# Designing a minibinder against a DUF3467 domain-containing protein

The target was a DUF3467 domain-containing protein from Bacteroidota.

Target sequence: MGNNRINIEVPEEVADGEYANLAMISHSKSDFVFDFIRILPGLPKAKVKSRVIMTPEHAKRLAHALGENVSRYENQHGTIDSGSVTPDINLGPTAEA

Starting binder: DDSDLEISVVPLLPESEKNDKNFILLETKDVEYKFKGKTVSFKAALYKDKKSNIIYIVGVDKQ

Modelled complex:
Amino acid sequence: MGNNRINIEVPEEVADGEYANLAMISHSKSDFVFDFIRILPGLPKAKVKSRVIMTPEHAKRLAHALGENVSRYENQHGTIDSGSVTPDINLGPTAEA
Amino acid sequence: DDSDLEISVVPLLPESEKNDKNFILLETKDVEYKFKGKTVSFKAALYKDKKSNIIYIVGVDKQ
Repeated sequence: MGNNRINIEVPEEVADGEYANLAMISHSKSDFVFDFIRILPGLPKAKVKSRVIMTPEHAKRLAHALGENVSRYENQHGTIDSGSVTPDINLGPTAEA
Repeated sequence: DDSDLEISVVPLLPESEKNDKNFILLETKDVEYKFKGKTVSFKAALYKDKKSNIIYIVGVDKQ
């Protein structure tokens, strides 16, 4: 009974995570696949940095749980602007002349 | 043959933000992604956020 415990650890090689600027989400009848990719200027190729595969049922549960987590975050910290990065202020107005 | 396969492209920055003066367009790339015998081709604009130096992809046009 006590020997059925599973400890979950974050190993050093994944602890920093992966920067990604592109995700490709694919599905078929049996699988959802999430490819996280970083495309950099000047490089001729980009490689998938992380691939996660799950069943359609699990993907649906993940989407729901993520939505709930985002909602709790917004309740505590305010609405996320998911459609943009906040623009910088234009410091050089032309109205003086 | 995976004729039921659907592939979605998820950029981090929406196309409407690509004209913001806080972002510098670095280059536009033709991207090819292949999975299970299907190919997705699209154009991606790479922008740099002047404040964070993070590279974003903005505005994808599927073929």

All structures and binding effects described here were computed, and none was measured.

## Trial 1: L12→S

The binder substitution L12→S came out far ahead in the prediction and became the incumbent, the design to beat. The starting binder had no reliable pose. With serine, this loop position lay against target N21, paired with it backbone to backbone and made a further hydrogen bond to its main chain. A small polar side chain probably suited this close approach better than leucine.

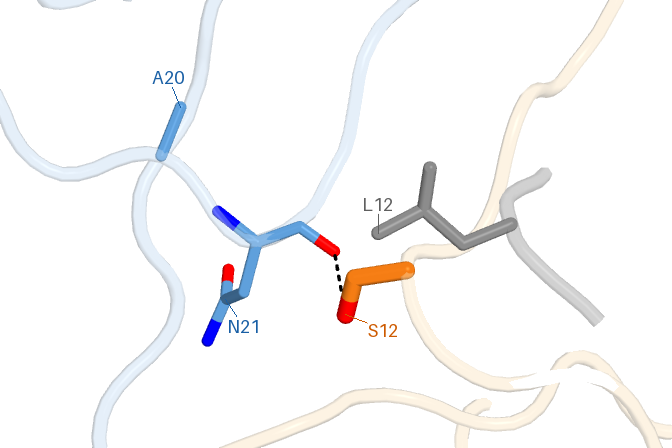
L12→S beside target A20 and N21, with the old side chain gray, the new one orange and target residues blue. Each close-up shows one of several predicted models, with close polar atoms joined by dashes; the text counts only contacts that most of the models share.

## Trial 2: L5→F and F35→W

The calculation disfavored L5→F with F35→W. Loop residue L5 had only grazed target S26, H27 and S28, and phenylalanine settled against S28. On the binder's second strand, F35 had rested on target S26, V33 and R51, but tryptophan kept only R51. The larger ring may have fitted poorly, though neither substitution was tested alone.

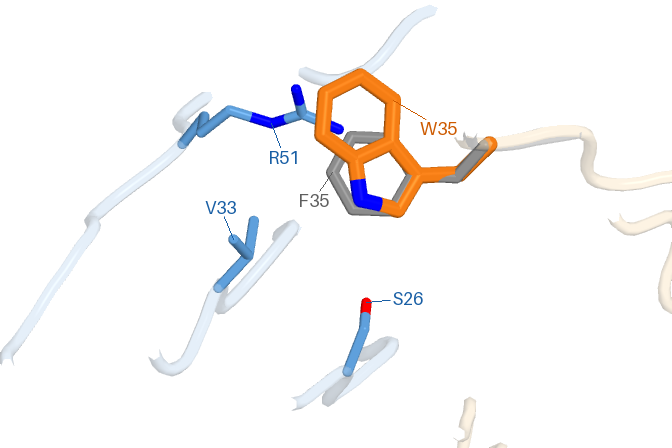
F35→W with target S26, V33 and R51.

## Trial 3: L46→M and D61→F

Together, L46→M and D61→F came out behind in the prediction. Methionine preserved the third strand's contacts with target I39, L40 and P41. On the fourth strand, position 61 traded target L91 for D88, an unpromising partner for a nonpolar ring. Binder V31 also lost target I39, so weaker hydrophobic packing may have contributed.

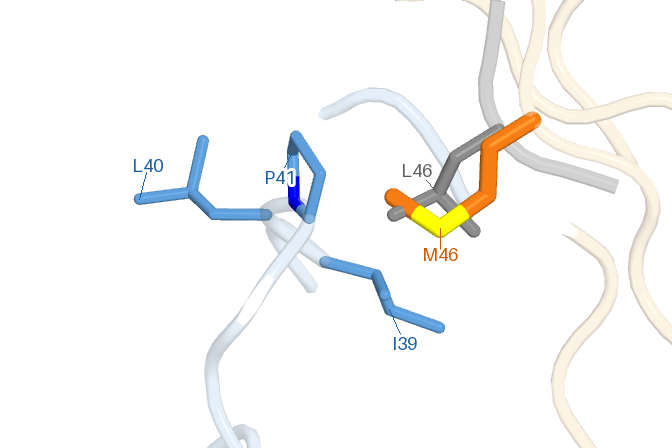
L46→M with target I39, L40 and P41.

## Trial 4: V10→P and P11→K

V10→P plus P11→K was strongly disfavored by the calculation, leaving no dependable pose. In the first strand, V10 had formed a backbone hydrogen bond with target A23 and packed against A23 and I25, while P11 had made only glancing contact. Proline lacks an amide hydrogen and could have disrupted the strand pairing, although the lysine's part was not separated.

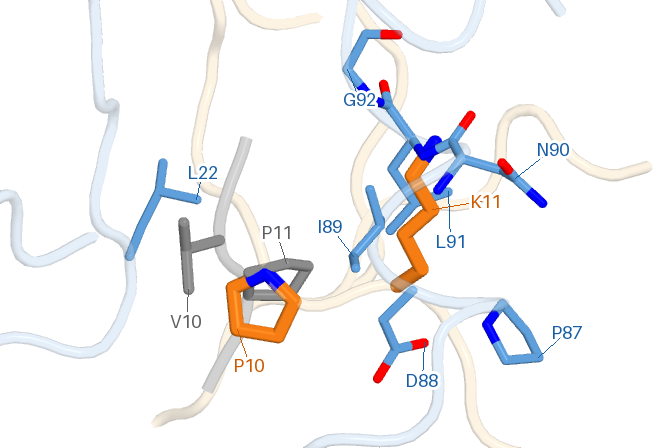
V10→P and P11→K laid onto the earlier design's pose, with target L22 and P87 through G92.

## Trial 5: I57→A

I57→A finished behind the incumbent in the prediction. From the fourth strand, isoleucine had reached target N21 and I39, whereas alanine reached only N21. Shortening the side chain probably gave up useful hydrophobic contact, which a new salt bridge between binder K36 and target D31 did not offset.

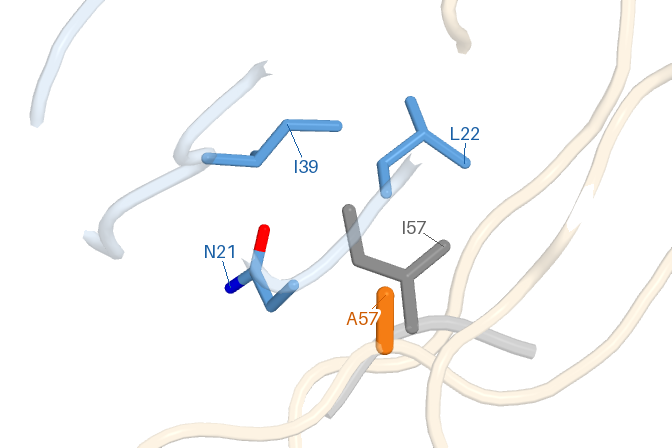
I57→A with target N21, L22 and I39.

## Trial 6: V40→F and L46→Y

The pair V40→F and L46→Y fell far behind in the prediction and gave no trustworthy pose. These third-strand residues had touched target M24 (from V40) and I39, L40 and P41 (from L46). Aromatic bulk may have crowded either site.

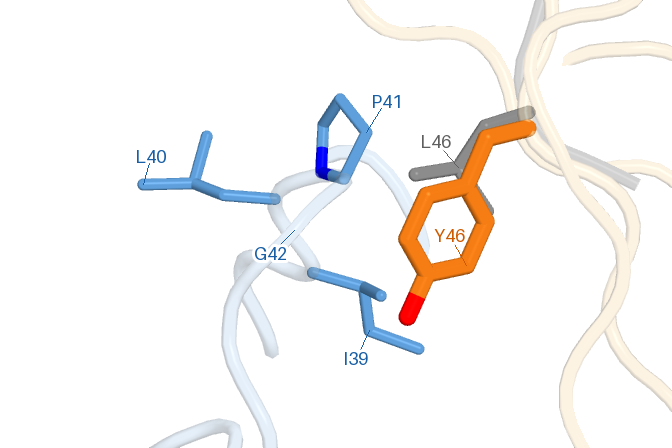
L46→Y with target I39, L40, P41 and G42.

## Trial 7: L26→I

L26→I came out about level in the prediction and was not retained. Both isomers packed against target P41 from the second strand, suggesting that this contact was indifferent to where the side chain branched.

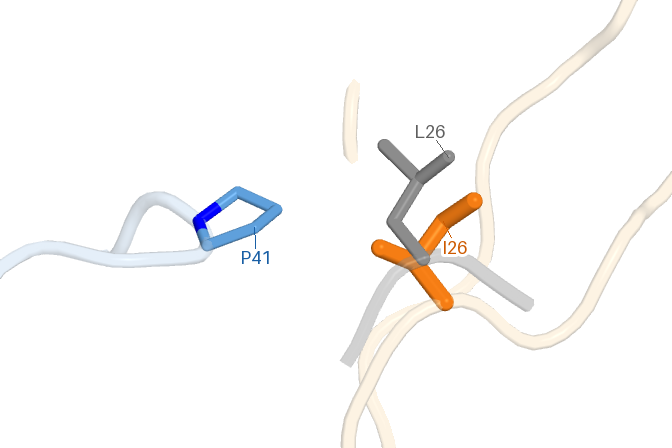
L26→I with target P41.

## Trial 8: I57→W

The calculation heavily disfavored I57→W. Isoleucine had fitted against target N21 and I39, but with tryptophan no pose could be assigned with confidence. Since alanine had also lost ground, the site appeared to prefer a medium-sized hydrophobic residue.

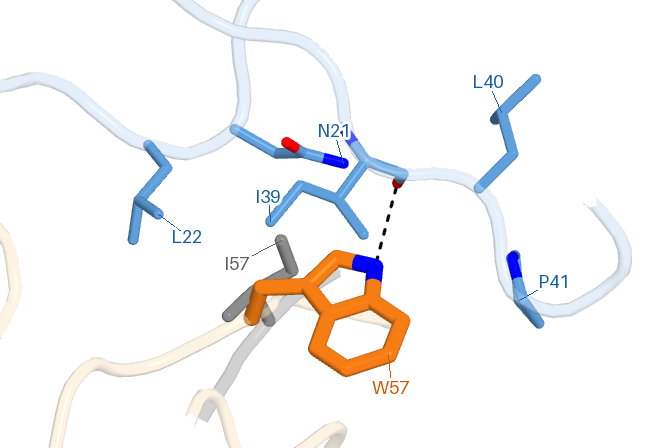
I57→W with target N21, L22, I39, L40 and P41.

## Trial 9: I7→L

With I7→L, the binder came out behind in the prediction. First-strand I7 had merely brushed target M24, I25 and S26. Leucine packed against M24 and S26, but binder V40 lost its own contact with M24. The new packing may therefore have come at a neighbor's expense.

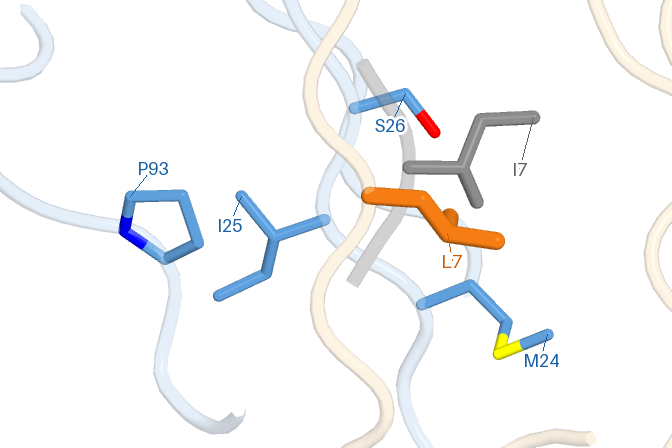
I7→L with target M24, I25, S26 and P93.

## Trial 10: S12→Q

S12→Q was disfavored by a wide margin in the calculation. Glutamine kept the backbone pairing with target N21 and added a hydrogen bond to target Y19, but serine's additional bond to the N21 main chain disappeared. Binder I55 also lost its backbone hydrogen bond to N21. Considered alongside leucine, this suggested that the position needed a short side chain and that polarity alone was insufficient.

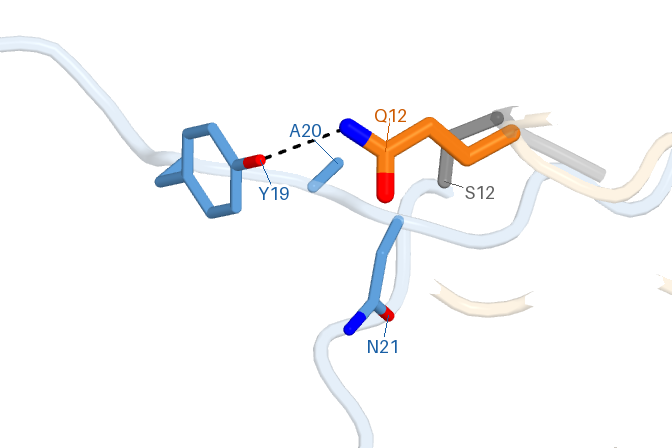
S12→Q with target Y19, A20 and N21.

## Trial 11: E17→W

The calculation was essentially neutral on E17→W, and the incumbent stayed. Glutamate in this loop had sat near the similarly charged target D81, and tryptophan packed against that residue instead. Removing the apparent repulsion brought no clear predicted benefit.

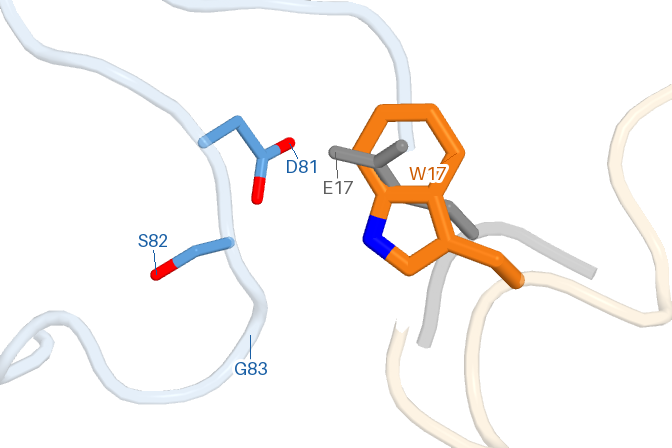
E17→W with target D81, S82 and G83.

## Trial 12: I54→L and K62→Y

I54→L with K62→Y was favored by the calculation, and both fourth-strand substitutions were carried forward. Leucine lay against target Y19 as isoleucine had, while neither residue at 62 made lasting target contact. Elsewhere, binder I55 gained a backbone hydrogen bond to Y19, and binder K29 gained packing against target P41. A subtle change in seating might explain the result, but neither substitution could be credited alone.

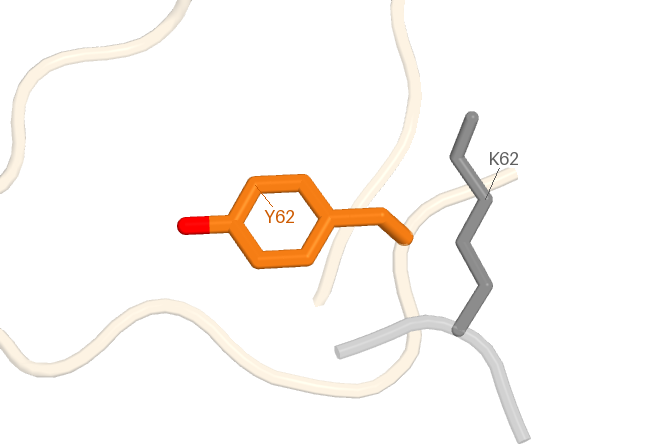
K62→Y, with no target residue close enough to be drawn.

## Trial 13: I7→T and L54→Y

Combining I7→T and L54→Y put the design behind in the prediction. Threonine replaced a marginal contact with a hydrogen bond to target S26, and tyrosine remained against target Y19. Binder I55, however, lost its packing against target L40. That loss may have outweighed the new bond, though which substitution caused it was unclear.

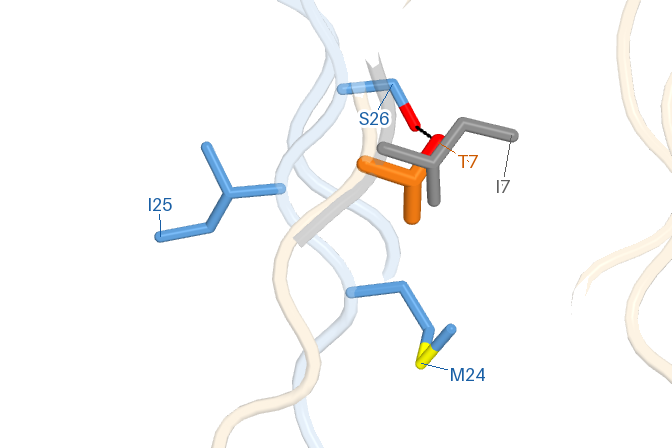
I7→T with target M24, I25 and S26.

## Trial 14: S12→T and K36→R

The loop substitutions S12→T and K36→R came out ahead in the prediction, giving a new incumbent. Threonine preserved serine's hydrogen bonding to target N21, though not its packing. K36 had scarcely reached target D31, whereas arginine formed a salt bridge with it, a natural pairing for a carboxylate. The pose also shifted: binder L13 replaced P14 against target S82, and binder E17 left target D81 and made a backbone hydrogen bond to S82. The gain could have come from either substitution or both.

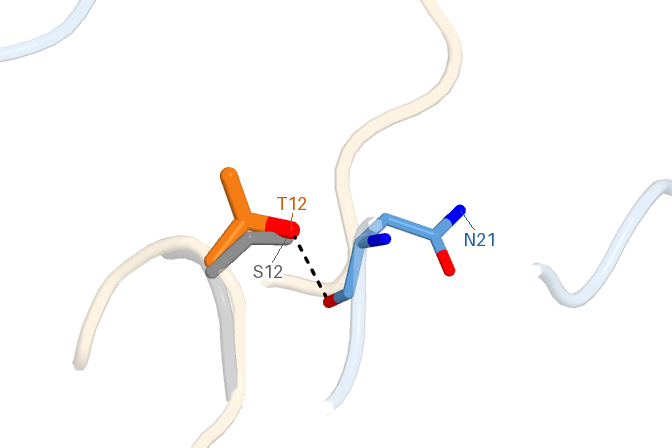
S12→T beside target N21, with the old binder laid onto the new pose.

## Trial 15: E6→L and Y33→F

The calculation disfavored E6→L together with Y33→F. Position 6 kept its backbone pairing and packing with target H27. Second-strand Y33 had packed against target M24, D35 and I37 and hydrogen-bonded to D35, but phenylalanine retained only M24. The pose moved, and binder L13 and E17 lost target S82. The missing hydroxyl was a plausible cause, though it was not isolated.

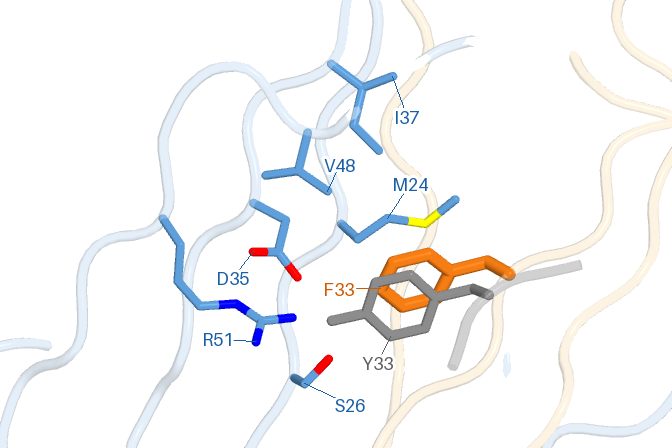
Y33→F with target M24, S26, D35, I37, V48 and R51.

## Trial 16: Y56→Q

Y56→Q landed behind in the prediction. Both residues only skimmed target Y19, yet binder T12 lost its hydrogen bonding to target N21, and binder L13 lost target S82. This fourth-strand tyrosine may have helped indirectly by supporting the binder's shape.

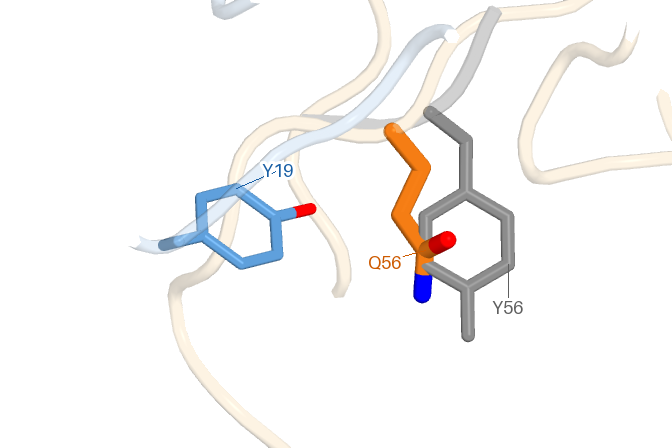
Y56→Q with target Y19.

## Trial 17: V58→L

V58→L was disfavored by the calculation. Neither side chain on this fourth-strand position engaged the target consistently, although binder E17 lost its backbone hydrogen bond to target S82. The contacts offered no clear explanation.

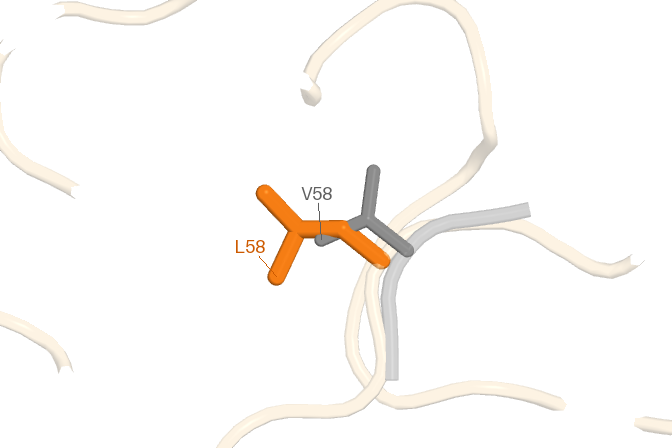
V58→L, with no target residue close enough to be drawn.

## What the predictions favored

The best design came from trial 14 and carried L12→T, K36→R, I54→L and K62→Y relative to the start. It finished far ahead of the starting binder in the prediction, with a confidently modelled interface.

Final binder: DDSDLEISVVPTLPESEKNDKNFILLETKDVEYKFRGKTVSFKAALYKDKKSNLIYIVGVDYQ

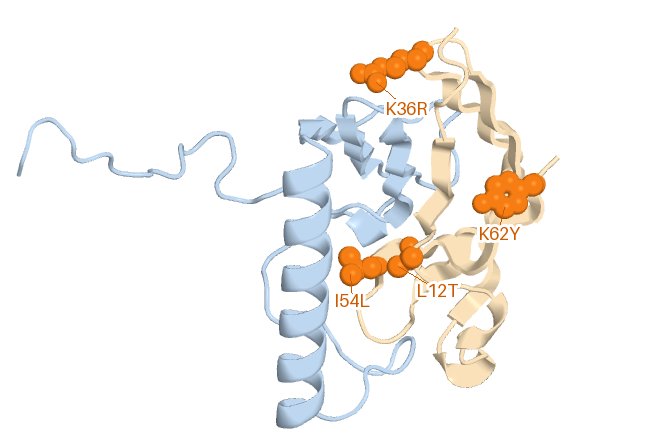
The final complex, with the target pale blue, the binder pale orange and side chains that differ from the start as orange spheres.

The predictions favored a binder that paired with the target's exposed strand, with binder E6, S8, V10 and T12 bonding backbone to backbone with target H27, I25, A23 and N21, respectively. Position 12 did best with a small hydroxyl-bearing residue, serine or threonine.

Around target I39, L40 and P41, the favored designs used medium-sized aliphatic side chains at binder positions 26, 31, 46, 55 and 57, with leucine at 54 beside target Y19. They also kept tyrosine at 33 for target D35, phenylalanine at 35 for target S26, V33 and R51, and arginine at 36 for target D31, although those preferences rested on paired substitutions.

The calculations argued against leucine or glutamine at binder position 12, alanine or tryptophan at 57, and leucine at 7. More tentatively, they warned against proline at 10 and aromatic bulk at 40 and 46. Binder Y56 and V58 were also better kept despite little direct contact, and a new contact was no guarantee of stronger predicted binding.